# Side-chain changes in a nanobody designed against FlgN

The target is the flagellar biosynthesis protein FlgN from unclassified Spirochaetota.

Target sequence: MQPDLLAKRIRENLVSQKKRLEDYLKILEVEEEDILKVDADKLVSHINLEKDIIEDISSFKRILEPLEKMYDSSPYKKDESLFSLKSSLDKLTSEVKIKSNKNKEKLGVVIEKIKIDLNKVNNKNRMFGSYANSVDSKHIDIRS

Starting nanobody, numbered sequentially along the chain: EVQLVESGGGLVQAGGSLRLSCVASGIIDEETILAWYRQPPGNERDWVATIFGGMTAYADSVKGRFTVSRDNAKNTLYLQMNSLEPEDTATYYCWDFDGLIWGQGTLVTVSS

Predicted structure:
């Protein structure tokens, strides 16, 4: 086994992980543009996206940590471009996390508005049901 | 893609030894990166050891007690576990970095 082959495998993983984080950032940018369109499906979509992001970030660390430990203990001269690539990956990881959290906060505000509006409709329906059963003074009948 | 089948788990007393095996359905060679992970009851999977050609790396918690090795002719990865402690109790999985597939695991229980 040669350290340059290990360096090649580390580089391939860093590039692949960076590409996936760049794709997540693009998806989050599109999500942000659509946040003002109130849709319950967007919350479910974001929850799934957030899960994928968290799982991928955890997996990236799990894959890289053993390889980096092997590489650092190697007697050969280290490839300094791997440090630059790793730093770029760390920065991109932070950007994705920040953007995901901001989008989650914006969605939370929209979803809370939906909950308030649904409660108003349900209250009107209960009042209408009570009014329609005015001789049965306090109760709402539930019919299927 | 590579399928992996772990074996060799069982019940062992603290201070004892156990050797795990992982047979790969595909060819393994000096360019194959293979690893052992373990999942203690109620916890996430933790990295244990990795082998890549002649190079190995170990988690600090097992260094000096566990040895990873492989036999490319038999498409088999091994984990020799010595000086076992109750904290080593877990289901052990082998993993191919390129295959992204886990085996079923083999349970190791270390009694005090």

None of these binders has been made or assayed; all structures and binding effects are predictions.

## T50I

The first candidate replaces T50 in the binder's CDR2, which rests against target P66 and M70. With T50I applied, predicted binding is enhanced, and this candidate becomes the baseline. I50 keeps those contacts and adds target L67, so a larger, fully nonpolar side chain probably suits this hydrophobic patch. Elsewhere, binder E44 gains a salt bridge with target R62.

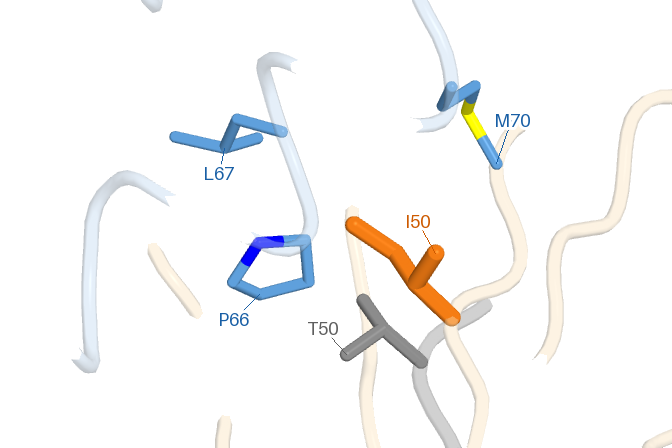
T50I is shown with the old side chain in gray, the new one in orange, and target P66, L67 and M70 in blue. Each close-up shows one of several predicted models, with close polar atoms joined by dashes; the text follows the consensus of the predictions, so the two can differ.

## I50T and M55I

This candidate restores threonine at binder position 50 and replaces M55, which touches target M70. The pair is predicted to hurt binding severely, and the baseline stands. I55 adds target M1 and Y76, but T50 retains only M70. Lost packing at position 50 is a likely cause, although M55I may contribute.

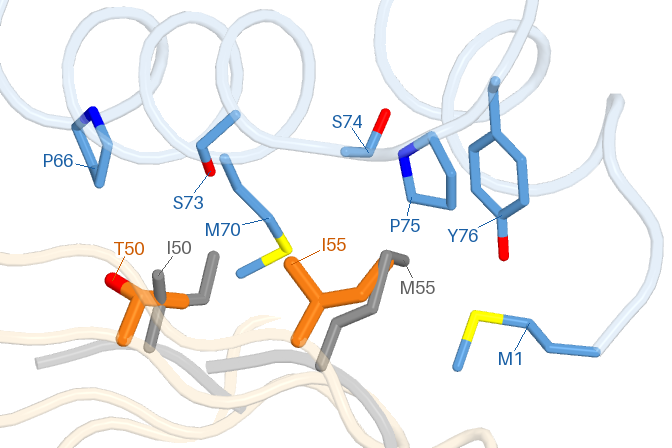
I50T and M55I are shown with target residues including M1, P66, M70 and Y76.

## F52W

Binder F52, in CDR2, lies against target Q2, L5, L6 and M70. When F52W is introduced, the modelled complex is about as tight as before, so F52 stays. Tryptophan still covers L5, L6 and M70, suggesting that either aromatic side chain can serve this surface.

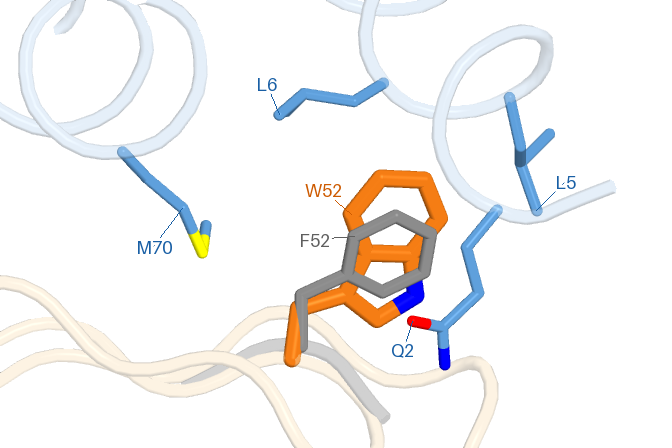
F52W is shown with target Q2, L5, L6 and M70.

## I50N and F52I

These changes replace binder I50, on target P66, L67 and M70, and binder F52, on target Q2, L5, L6 and M70. With both applied, expected binding is greatly reduced, and neither is kept. The candidate cannot be placed reliably on the target, so its contacts are unknown. A polar amide on a hydrophobic patch and the loss of an aromatic ring are both plausible liabilities.

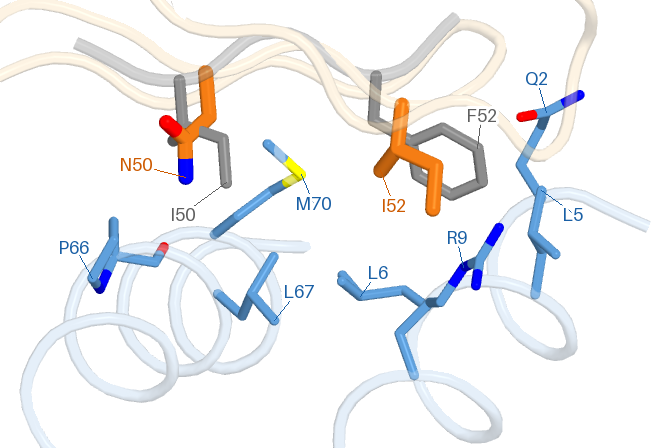
I50N and F52I are shown with target residues including L5, L6, P66, L67 and M70.

## I50Y

Tyrosine replaces binder I50 at the patch formed by target P66, L67 and M70. The change is computed to hurt binding badly and is dropped. No dependable arrangement of the complex emerges. The ring may be too bulky for the space that isoleucine fills.

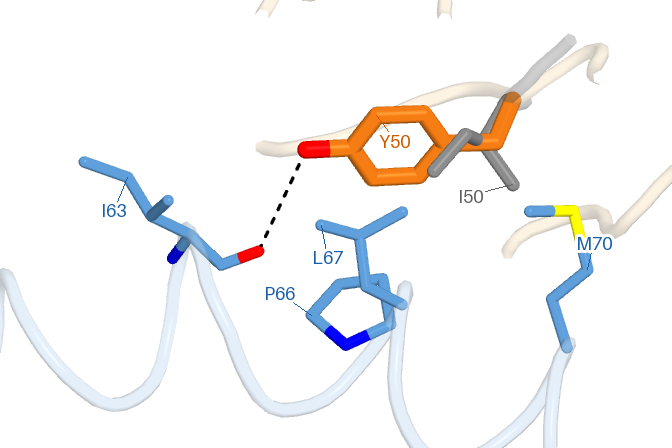
I50Y is shown with target I63, P66, L67 and M70.

## G53D

Binder G53, in CDR2, only grazes target Q2. When G53D is introduced, predicted affinity is essentially unchanged, and the baseline keeps glycine. Aspartate makes fuller contact with Q2, and binder E31 gains a backbone hydrogen bond with target R9, apparently for little net benefit.

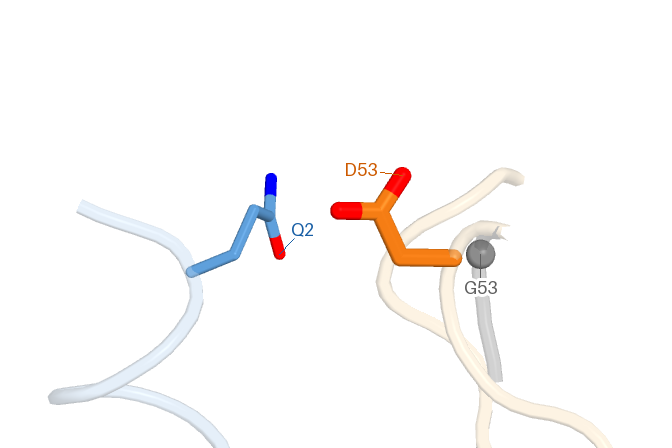
G53D is shown with target Q2.

## I33V and F97Y

Binder I33 in CDR1 contacts target R9 and L67, while binder F97 in CDR3 contacts target I63 and L67. With I33V and F97Y applied, modelled binding is enhanced, and both enter the baseline. V33 only brushes target L6 and L67. Y97 preserves the ring's packing and hydrogen-bonds to the backbone of target I63, as binder Y37 now also does. These bonds may explain the gain, but neither change is examined alone.

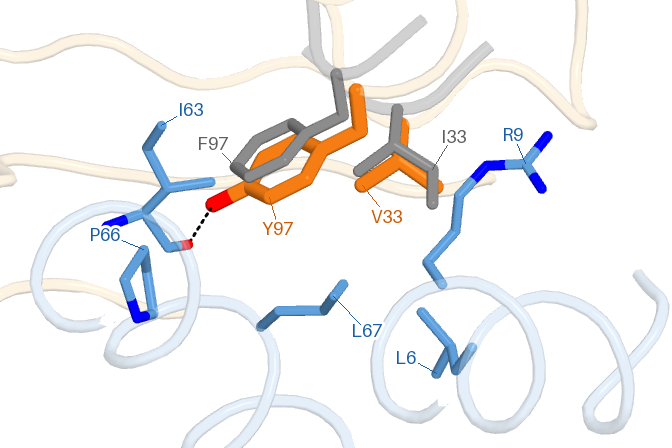
I33V and F97Y are shown with target L6, R9, I63, P66 and L67.

## A57S and D98M

Binder A57 in CDR2 touches target M70, and binder D98 in CDR3 forms a salt bridge with target R9. Together, A57S and D98M are predicted to hurt binding, and both are discarded. S57 makes only marginal contact with target K69 and M70, while M98 lies against R9 without pairing its charge. Binder Y37 also loses its bond to target I63. Any of these losses could account for the decline.

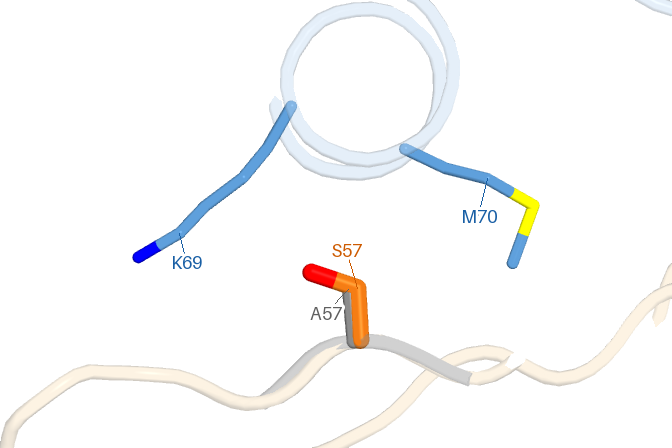
A57S is shown with target K69 and M70.

## E31D and W95F

Binder E31 in CDR1 hydrogen-bonds to target Q2, and binder W95 in CDR3 rests on target I63. When E31D and W95F are introduced, the predicted complex is tighter, making this the new baseline. D31 scarcely reaches target Q2 and L5, F95 stays on I63, and binder D98 gains packing against target R9. These contacts do not clearly explain the improvement or assign it to either change.

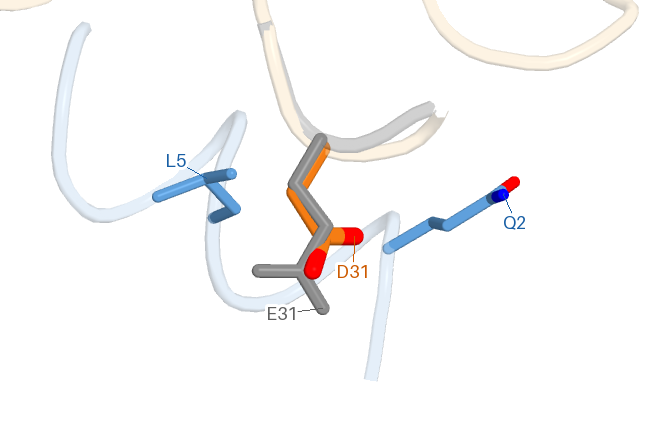
E31D is shown with target Q2 and L5.

## F52A and G53N

In the baseline, binder F52 spans target L5, L6 and M70, while its neighbor G53 makes no lasting contact. With F52A and G53N applied, computed binding is sharply reduced, and the candidate is set aside. A52 reaches only M70, and N53 skims target Q2. Binder Y37 and W47 lose hydrogen bonds to target I63 and E65, respectively. Uncovering the target leucines is a plausible cause, though G53N may share responsibility.

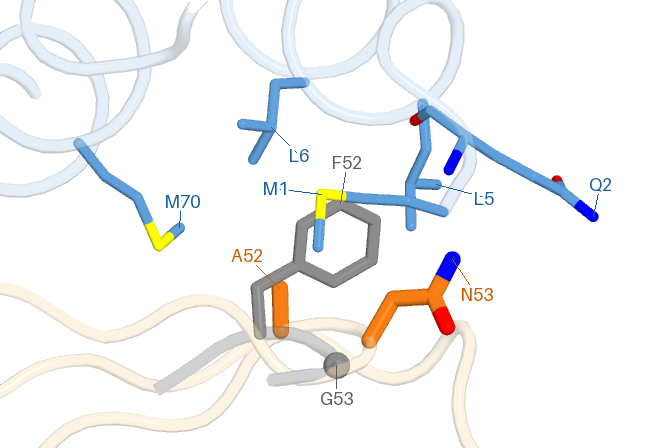
F52A and G53N are shown with target M1, Q2, L5, L6 and M70.

## Y97V

Binder Y97 lies across target I63 and L67 and bonds to the I63 backbone. Y97V is predicted to hurt binding, so tyrosine stays. Valine hardly reaches either residue, and the hydrogen bonds from binder positions 97 and 37 to I63 disappear. It seems too short for this site and has no hydroxyl to offer.

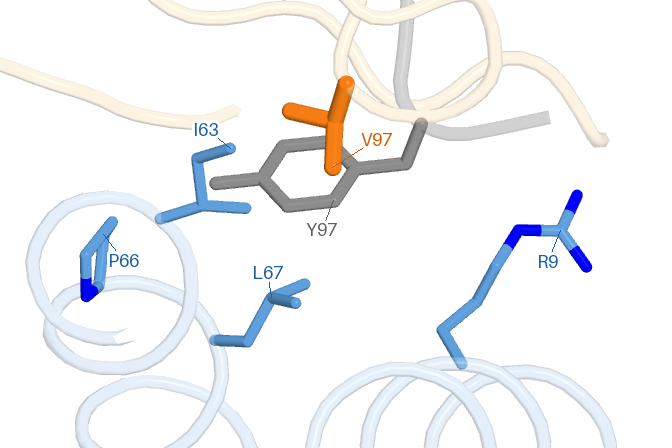
Y97V is shown with target R9, I63, P66 and L67.

## L100M

Binder L100, in CDR3, has no consistent contact with the target. When L100M is introduced, the modelled complex is about equally tight, and the change is not adopted. Methionine reaches target F60 and I63, while binder E44 loses packing against target R62. The new contacts may be too peripheral to matter, or offset by that loss.

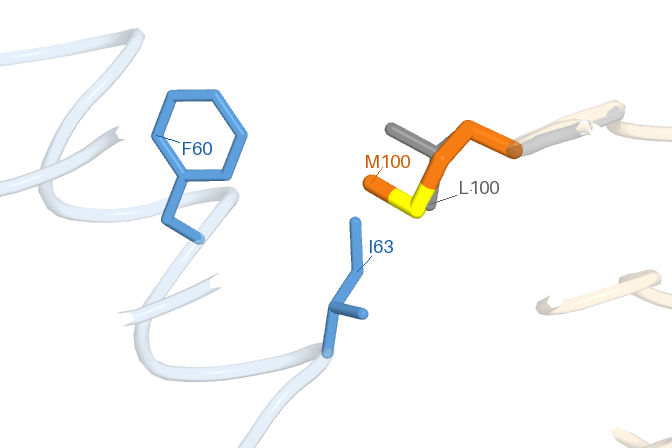
L100M is shown with target F60 and I63.

## F95L

Binder F95 sits against target I63. With F95L applied, predicted binding is roughly maintained, and the baseline is unchanged. Leucine keeps the I63 contact, and binder L100 picks up target F60. An aromatic ring therefore appears dispensable here if a nonpolar side chain still reaches I63.

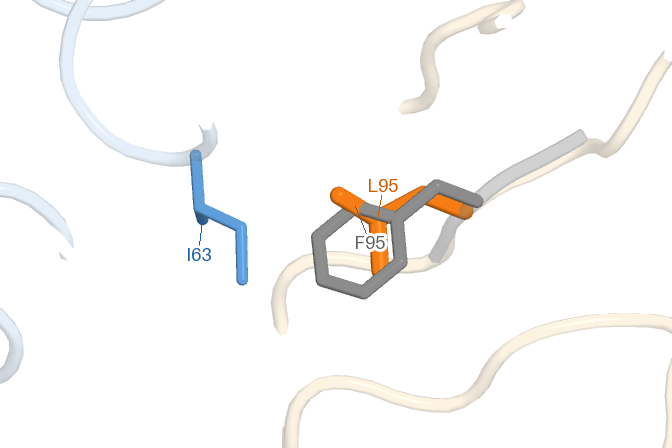
F95L is shown with target I63.

## D31E and I50Y

Binder D31 lightly touches target Q2 and L5, and binder I50 fills the patch at target P66, L67 and M70. D31E with I50Y is computed to hurt binding severely, and neither is retained. No reliable binding geometry is obtained. Because I50Y alone behaves similarly, crowding at position 50 is the likelier cause.

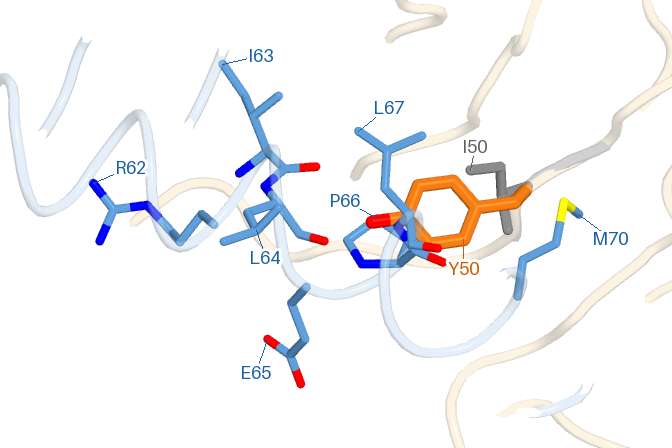
I50Y is shown with the candidate overlaid on the baseline's pose, beside target R62 through L67 and M70.

## I50A and Y97M

These changes replace binder I50, on target P66, L67 and M70, and binder Y97, on target I63 and L67. When both are introduced, the predicted complex is far weaker, and the baseline holds. A50 touches only M70. M97 contacts target I63, P66 and L67, but neither it nor binder Y37 bonds to the I63 backbone. An underfilled patch and missing hydrogen bonds probably both contribute.

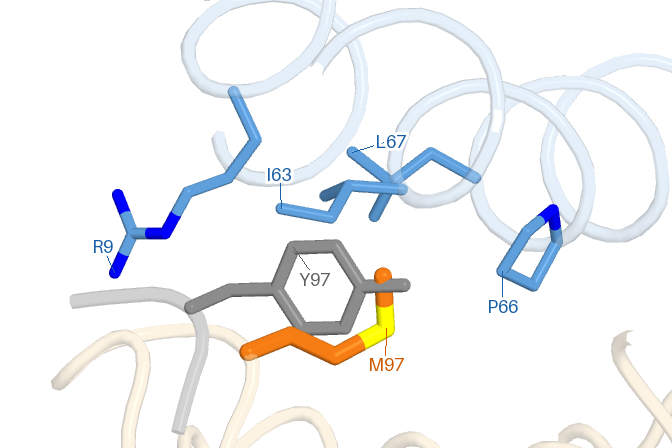
Y97M is shown with target R9, I63, P66 and L67.

## Y97D

Aspartate replaces binder Y97, which covers target I63 and L67 and bonds to the I63 backbone. With Y97D applied, expected binding is reduced, and the change is dropped. D97 keeps L67 and forms a salt bridge with target R9, but it loses I63, as do binder Y37 and W102. The new charge pair apparently cannot make up for those losses.

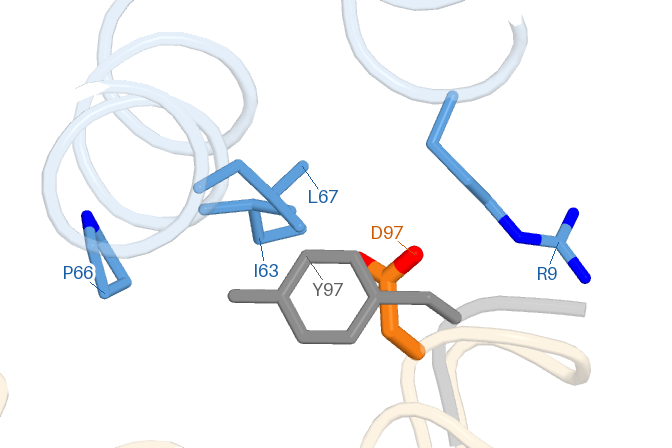
Y97D is shown with target R9, I63, P66 and L67.

## F95V and Y97M

Binder F95 and Y97 both meet target I63, with Y97 also bonding to its backbone and touching target L67. F95V with Y97M is predicted to hurt binding, so the baseline remains. V95 has no stable contact. M97 preserves packing on I63 and L67 without the hydrogen bond, and binder Y37 loses its bond to I63 too. Shorter reach at position 95 and lost polar contacts may each play a part.

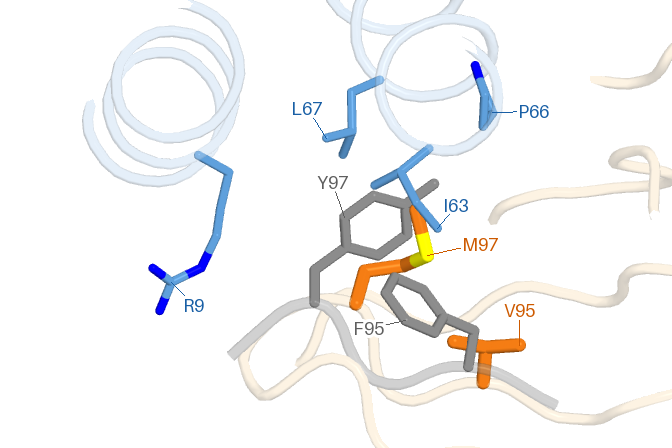
F95V and Y97M are shown with target R9, I63, P66 and L67.

## G53P and T56N

In the binder's CDR2, G53 makes no persistent contact and T56 only grazes target M70. When G53P and T56N are introduced, the modelled complex is weaker, and neither is kept. Neither new residue engages the target consistently, so local contacts explain little. Binder Y37 and W47 lose hydrogen bonds to target I63 and E65, perhaps because an altered loop shifts how the nanobody sits.

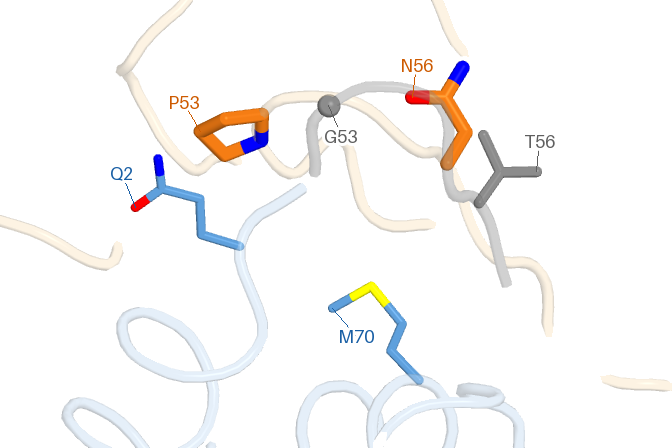
G53P and T56N are shown with target Q2 and M70.

## The design with E31D, I33V, T50I, W95F and F97Y

The best design overall carries these five changes and is predicted to bind far better than the starting nanobody. Its interface is modelled with confidence.

Final sequence: EVQLVESGGGLVQAGGSLRLSCVASGIIDEDTVLAWYRQPPGNERDWVAIIFGGMTAYADSVKGRFTVSRDNAKNTLYLQMNSLEPEDTATYYCFDYDGLIWGQGTLVTVSS

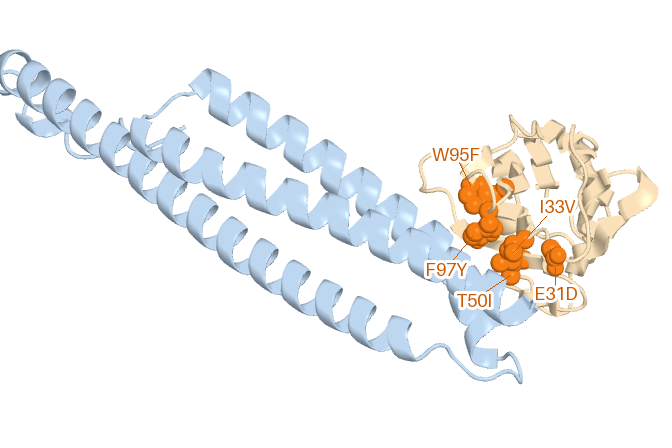
The final complex is shown with the target in pale blue, the binder in pale orange, and side chains that differ from the start as orange spheres.

## What the predictions favor against FlgN

The predictions favor well-fitted nonpolar packing on the target's helices, supported by backbone hydrogen bonds and salt bridges. At binder position 50, isoleucine suits target P66, L67 and M70 best among the residues tried. Position 52 favors an aromatic side chain, phenylalanine or tryptophan, over target L5, L6 and M70. Position 97 favors tyrosine, which both covers target I63 and L67 and bonds to the I63 backbone. At position 95, phenylalanine and leucine serve about equally against I63.

The binder's framework also carries much of the modelled interface, although it is never varied. Binder Y37 bonds to the backbone of target R62 and I63, and binder W47 covers target E65, P66 and K69. Acidic binder residues E44 and D60, together with D98 in CDR3, pair with target R62, K69 and R9, respectively.

The predictions disfavor threonine or tyrosine at binder position 50, and valine or aspartate at 97. Evidence from paired changes also cautions against alanine or asparagine at 50, alanine at 52, proline at 53, valine at 95, and methionine at 97 or 98. Extra contacts from positions 53 and 100 bring no clear predicted gain, so preserving the packing at 50 and 52 and the hydrogen bonds to target I63 takes priority.